Designing a minibinder against a TIGR02444 family protein

The target was a TIGR02444 family protein from Marinagarivorans algicola, or possibly one domain of it. Its binding site combined helices bearing aromatic and aliphatic side chains with loops whose backbone was open to hydrogen bonding. All structures and binding outcomes described here are predictions, with no affinity measurements behind them.

Target sequence: MKLWPFCERFYSRKPVEALCLQLQDNHNIYVGLVIWLCWHAAYGRFLNEATFAIAKREFLGADHGMIEQLRSVRKILKSSALADGAAIKSHILAAEILLEKAILERLESYIQLQELTPDSAAFGLLDYLRQHQVPEADRSAQFLYANALACITQ

Starting binder, 89 residues: MSELEKLEKEEKEIKSRIKKLGIPLFKYAKRQWKLYTKNKKLGRKSYSPEDQKEYDEIKKKNKELVEKIDKLNDKLEEVLKKIEKIKSQ

Modelled complex:
């Protein structure tokens, strides 16, 4: 399964969305990186720390900054009295989704770089959560992994 | 048998082969997750020699399975395009 179809199935699961938003809001975790690491884990793939640092840089490029700005405008529209506010919000959401897809497709191509990396200590979802001081990171990682595996085994 | 019926039979056969290859792939992926979490819970910077050997063997097997599945998905995409073309008449 390609990364974007996986993302759509995985993030549509309410408990997954809820945990990802909690990680984002409380631990400065980027949901796209969580999804990407979950996708790898579901296929039994792990990175190393150097490879993850490069992928994180690609994810946090200018395109991700545009998603954050669009989200801010959409939040303002939620409380706005503009007559066409709901329609404008819908178009902004569609633009956010296209940008998220483009960023995730760029991360997907990074698998080829991982295959060229020398052997080193594994880096995955649990390592990323621990870097951000997530309490009970093992439990959260296992929950996300179980949901990710369910998405690809249907 | 019509062309459409032949293509739909081929579609089902390819999907069945992909599903069968997925069984060992995800079984091995679950084992990789167990090795990963075990070594991280033990605070290890690197896997034990035995776990590293198993991890590497599984990585090779999973790569081979993914390559087979990818080839079948390419064939499936071709079949689906032909079906869509006939049905869009």
């Amino acid at each position: 399964m390609k990364l974007w179809p996986f993302c759509e199935r995985f993030y549509s699961r309410k408990p997954v969305e809820a945990l990802c938003l909690q990680l984002q809001d409380n631990h400065n975790i980027y949901v796209g990186l969580v999804i990407w690491l979950c996708w790898h884990a579901a296929y039994g793939r792990f990175l190393n720390e150097a490879t993850f640092a490069i992928a994180k840089r690609e994810f946090l490029g200018a395109d991700h900054g545009m998603i954050e700005q669009l989200r801010s405008v959409r939040k303002i529209l939620k409380s706005s009295a503009l007559a066409d506010g709901a329609a404008i919000k819908s178009h902004i959401l569609a633009a956010e989704i296209l940008l998220e897809k483009a960023i995730l497709e760029r991360l997907e191509s990074y698998i080829q770089l991982q295959e060229l990396t020398p052997d080193s200590a594994a880096f995955g979802l649990l390592d990323y959560l621990r870097q951000h001081q997530v309490p009970e990171a093992d439990r959260s990682a296992q929950f996300l992994y179980a949901n990710a595996l369910a998405c690809i085994t249907q | 048998m019509s062309e459409l019926e032949k293509l739909e039979k081929e579609e089902k056969e390819i999907k069945s082969r992909i599903k069968k290859l997925g069984i060992p792939l995800f079984k091995y992926a679950k084992r990789q997750w167990k090795l990963y979490t075990k070594n991280k819970k033990l605070g290890r910077k690197s896997y034990s020699p035995e776990d590293q050997k198993e991890y590497d063997e599984i990585k090779k097997k999973n790569k081979e399975l993914v390559e087979k599945i990818d080839k079948l998905n390419d064939k499936l995409e071709e079949v689906l395009k032909k079906i869509e073309k006939i049905k869009s008449q």

The binder began with most of its contacts on its first helix. Its Trp33 lay against target Ala41, Phe46, Ala141, Gln142 and Tyr145, while its Tyr36 and Lys40 met the target stretch around Asp127. Each new design was made from, and compared with, the best so far, called the reference.

The first design combined A29I, K30W and K40S, and computed binding went down sharply. No reliable complex was predicted. In the reference, binder Ala29 touched target Tyr43, binder Lys30 touched target Leu149, and binder Lys40 formed a salt bridge with target Asp127. Serine could not keep that charge pair, and the two bulkier residues may have crowded the interface, but these effects could not be separated.

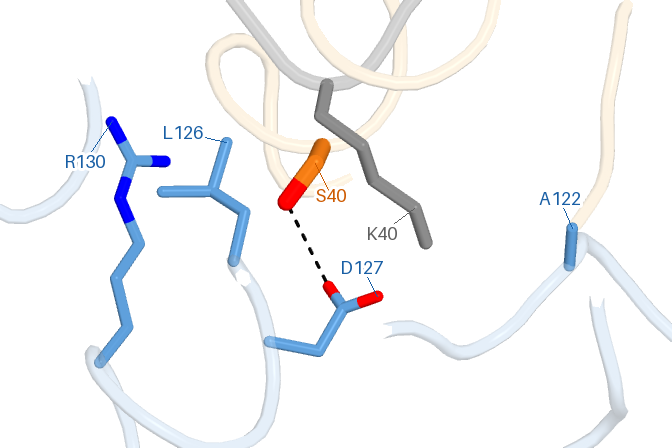
K40S near target Ala122, Leu126, Asp127 and Arg130, with the old side chain gray, the new one orange and target residues blue. Each close-up shows one of several predicted models, with close polar atoms joined by dashes; some don't hold up in repeat predictions, and the text doesn't count them.

With L25F, Q32N, K45H and N62F, the modelled interaction got much weaker. The binder adopted a different pose. Its residue 25 left target Tyr43, and its residue 32 moved from target Gly44 to Leu149. Binder His45 made a backbone hydrogen bond with target Phe46, and binder Phe62 rested on target Ala146, Leu149 and Ala150. These new contacts apparently did not make up for the original arrangement.

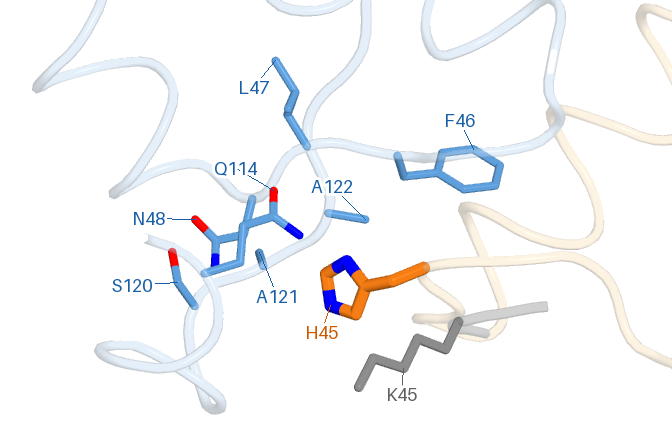
K45H near target Phe46, Asn48 and Ala122, with the old binder laid onto the new pose.

Next came F26M, A29T and S46N, and the modelled interface improved. Binder Thr29 kept alanine's contact with target Tyr43, added Ala42 and Gly44, and hydrogen-bonded to the Ala42 backbone. A small side chain with a hydroxyl plausibly suited a spot so close to the target's main chain. Binder Met26 retained target Leu149 and Thr153 but lost Ile152, while binder Asn46 stayed peripheral. Hydrogen bonds to target Tyr145 and Gly44 also appeared. All three mutations entered the new reference.

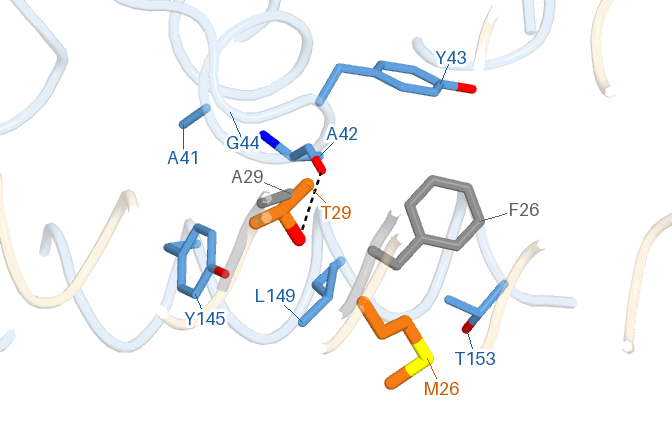
A29T and F26M near target Ala42, Tyr43, Gly44, Tyr145, Leu149 and Thr153.

The design carrying M26N, W33F, Y36L and N46K was expected to be a far weaker binder. It could not be placed on the target with confidence. Binder Tyr36 had hydrogen-bonded to the target backbone from Gly124 to Asp127, which a leucine side chain cannot do, and phenylalanine offered less surface than Trp33 and no ring NH for target Gln142. Either loss could have mattered, as could the other two mutations.

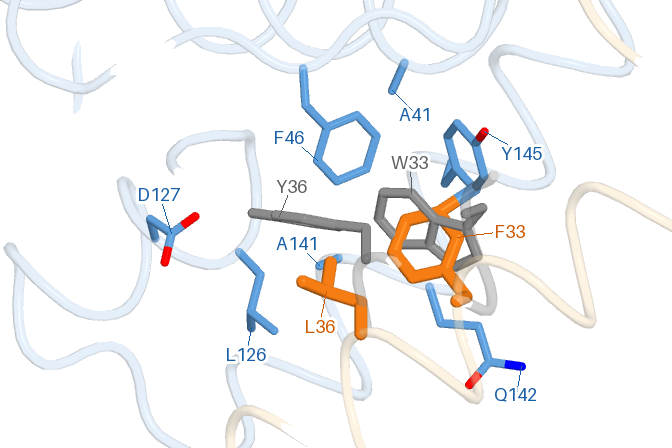
Y36L and W33F near target Phe46, Leu126, Asp127, Gln142 and Tyr145.

T29L, Q32M, W33I and K41S together were far inferior by the score, again leaving no dependable pose. The binder lost the polar side chains that had hydrogen-bonded to the backbone of target Ala42 and Gly44, its broad tryptophan ring, and the lysine that had touched target Asp138. Greasy replacements were probably poor partners for backbone groups, though no single cause was isolated.

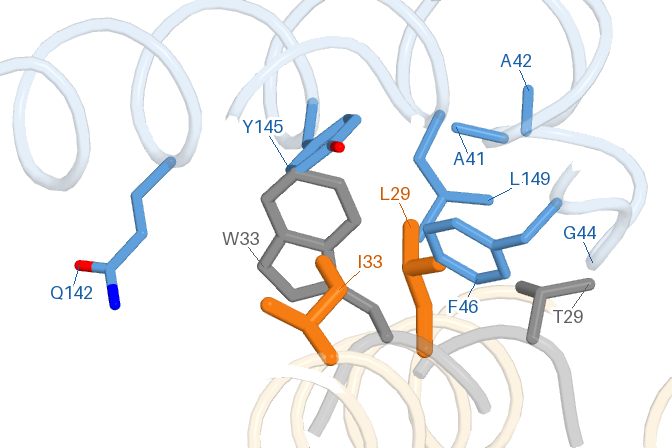
W33I and T29L near target Ala41, Ala42, Phe46, Gln142 and Tyr145.

With Q32S alone, computed binding went up. Binder Ser32 touched target Gly44 and hydrogen-bonded to its backbone, just as glutamine had. Elsewhere, binder Tyr55 gained a hydrogen bond to the backbone of target Phe46, while the binder's backbone bonds to target Tyr145 disappeared. The shorter side chain may have done the same job with less flexibility to give up. This design became the reference.

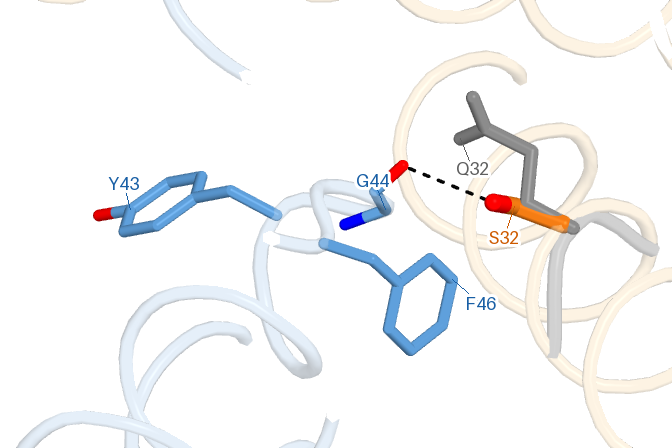
Q32S near target Tyr43, Gly44 and Phe46.

After L25V, M26E, K30D and V66L, the modelled interaction got stronger. Binder Glu26 lay against target Leu149 and Thr153 as methionine had, but also hydrogen-bonded to Thr153 and Gln154. Binder Asp30 exchanged lysine's contact with target Leu149 for hydrogen bonds to Tyr145. Carboxylates are good acceptors and plausibly suited these partners, although the gain belonged to the whole set.

Binder residue 25 shifted from target Tyr43 to Thr153, binder Leu66 stayed on Tyr43, and binder Ile18 reached target Thr153 and Gln154. Some packing around target Gly44 was lost. All four mutations were carried forward.

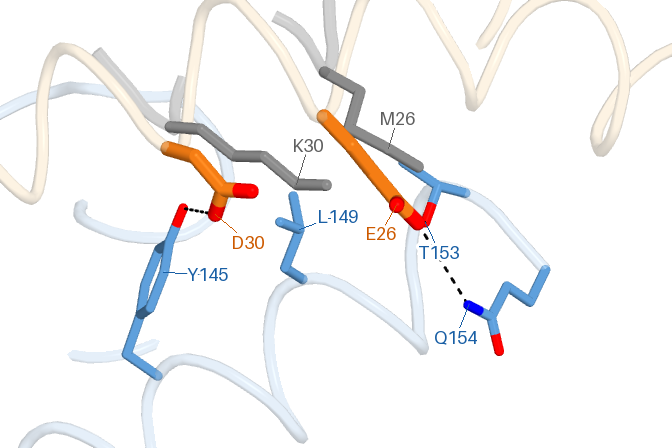
M26E and K30D near target Tyr145, Leu149, Thr153 and Gln154.

G22I, E26A and L66Y followed, and the modelled interface deteriorated. Binder Ile22 gained contact with target Thr153, and binder Tyr66 hydrogen-bonded to the backbone of target Ala42. However, alanine could not keep the hydrogen bonds of binder Glu26, and binder Ile18 and Val25 came away from the target's C-terminal end. Those losses seem to have outweighed the additions.

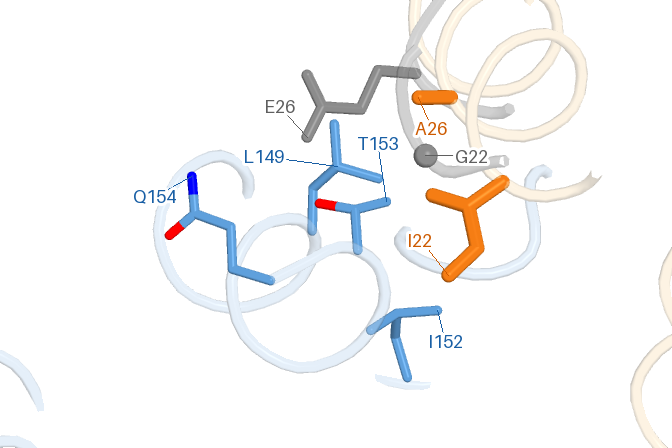
E26A and G22I near target Leu149, Ile152, Thr153 and Gln154.

With K19Q, E26H, W33M and Y36N, computed binding went down steeply. Binder Gln19 remained marginal, and binder His26 still hydrogen-bonded to target Thr153, though not Gln154. The larger changes were central: binder Met33 retained only target Tyr145, and binder Asn36 only target Phe46, with all the hydrogen bonds at both positions gone. Loss of the two aromatic side chains was therefore the likeliest explanation.

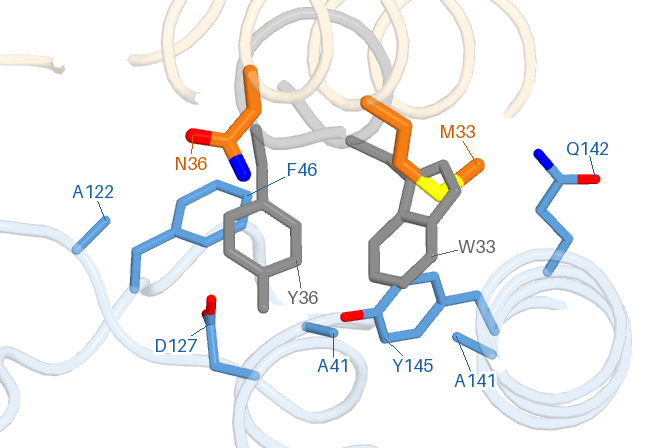
Y36N and W33M near target Ala41, Phe46, Asp127, Gln142 and Tyr145.

The combination of S32Q, K45Y, I69Q and D70H was far inferior by the score, and its placement was uncertain. Binder Ser32 and Lys45 had only grazed the target, and Gln32 had been tolerated earlier. Suspicion thus fell on the binder's second helix, where Ile69 had made nonpolar contact with target Ile152 and Thr153, and Asp70 had hydrogen-bonded to target Tyr43 and the Met1 backbone.

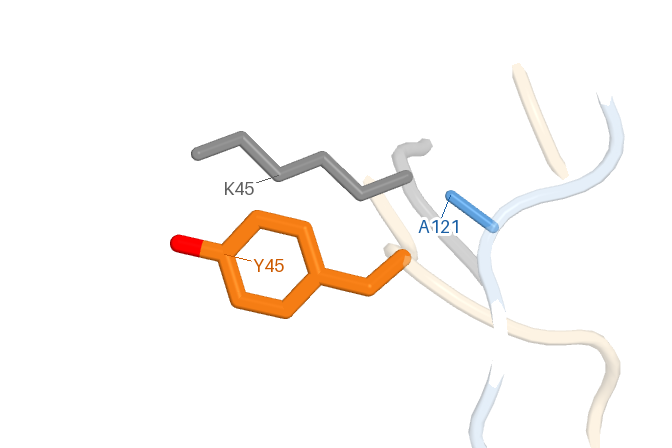
K45Y near target Ala121, with the variant laid onto the earlier design's pose.

Y36K, L66M and D70S gave a design expected to be a much weaker binder, with no trustworthy pose. A flexible lysine was probably a poor substitute for the ring and hydroxyl of binder Tyr36, which spanned target Phe46 and Asp127. The other mutations altered two partners of target Tyr43, so they may have shared the blame.

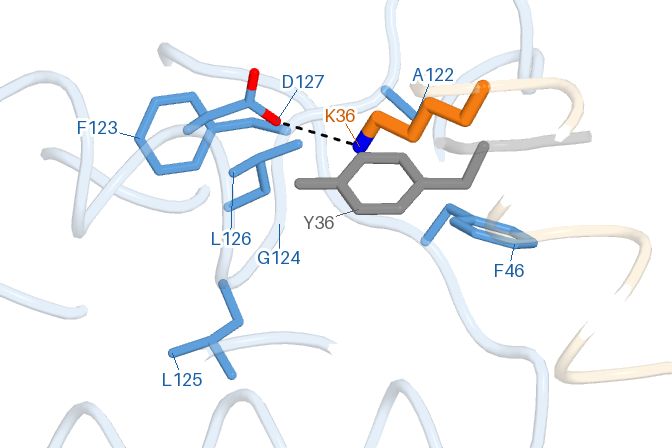
Y36K near target Phe46 and the stretch from Ala122 to Asp127.

The single mutation K45R left computed binding essentially unchanged. Where lysine had hardly reached the target, binder Arg45 formed a salt bridge with target Glu49 and a backbone hydrogen bond with target Ala122. The contacts did not explain the lack of benefit, although exposed charge pairs often contribute little because water competes for them. The reference was kept.

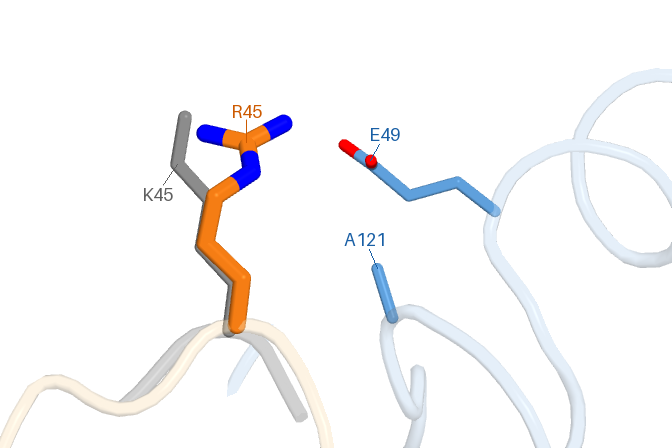
K45R near target Glu49 and Ala121.

With G22H, the modelled interaction got weaker. Binder Gly22 had only brushed target Thr153, and histidine did no more at target Tyr43 and Ile152. Meanwhile, binder Ile18 and Val25 lost their target contacts, just as in the design containing Ile22. This repetition suggested that a bulky residue here kept that part of the helix from settling against the target's C-terminal end.

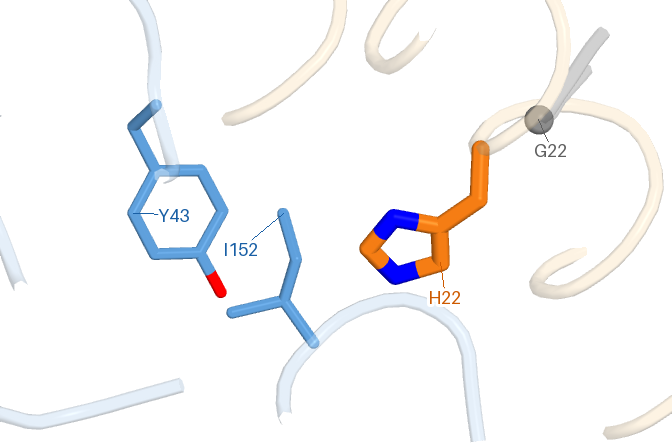
G22H near target Tyr43 and Ile152, with the old binder laid onto the new pose.

Y55L was about level with the reference by the score and was not adopted. Binder Tyr55 had touched target Phe46 and Leu116 and hydrogen-bonded to the backbone of Gly44 and Phe46, whereas leucine made no lasting contact. Either those interactions were worth little, or new packing of binder Trp33 on target Leu125 and binder Tyr36 on target Ala122 compensated.

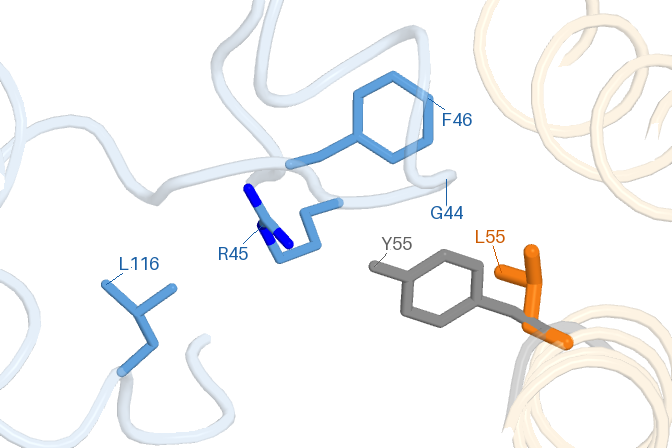
Y55L near target Gly44, Arg45, Phe46 and Leu116.

After Y47E, computed binding held roughly steady, and the reference stood. This binder loop residue traded packing against target Ala122 for hydrogen bonds to the backbone of Ser120 and Ala122. Binder Asn46 reached target Asp119, while binder Tyr55 lost a hydrogen bond. The exchanges appeared to balance.

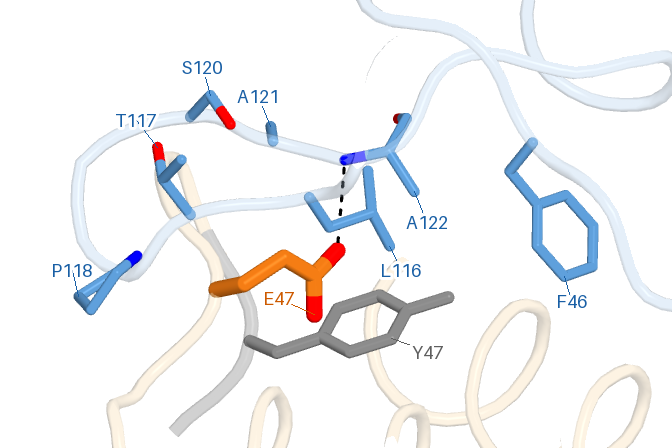
Y47E near target Pro118, Ser120, Ala121 and Ala122.

The best design overall was the one produced by L25V, M26E, K30D and V66L. It differed from the start by L25V, F26E, A29T, K30D, Q32S, S46N and V66L, had a confidently predicted interface, and was expected to be a far stronger binder.

Final sequence: MSELEKLEKEEKEIKSRIKKLGIPVEKYTDRSWKLYTKNKKLGRKNYSPEDQKEYDEIKKKNKELLEKIDKLNDKLEEVLKKIEKIKSQ

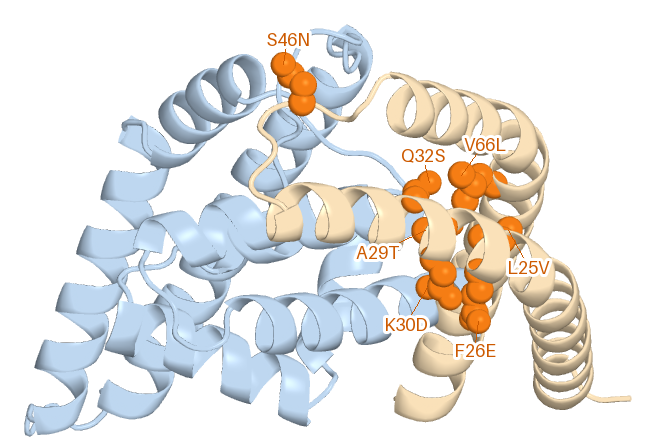
The final complex, with the target pale blue, the binder pale orange and side chains that differ from the start as orange spheres.

For this target, the predictions favored a binder with two central aromatic residues: Trp33 against target Phe46 and Tyr145, and Tyr36 hydrogen-bonding around target Asp127, with binder Lys40 supplying a positive charge alongside. Every design that replaced one of these fared far worse, though always with other mutations present. They also favored small polar side chains at binder positions 29 and 32 and, as part of a set, carboxylates at 26 and 30 facing target Thr153, Gln154 and Tyr145. On the binder's second helix, aliphatic residues at 66 and 69 and aspartate at 70 appeared worth keeping, while positions 45, 47 and 55 tolerated the single substitutions tried. The predictions argued against bulk at binder position 22, against shrinking the central aromatics and, less certainly, against large hydrophobic residues at position 29.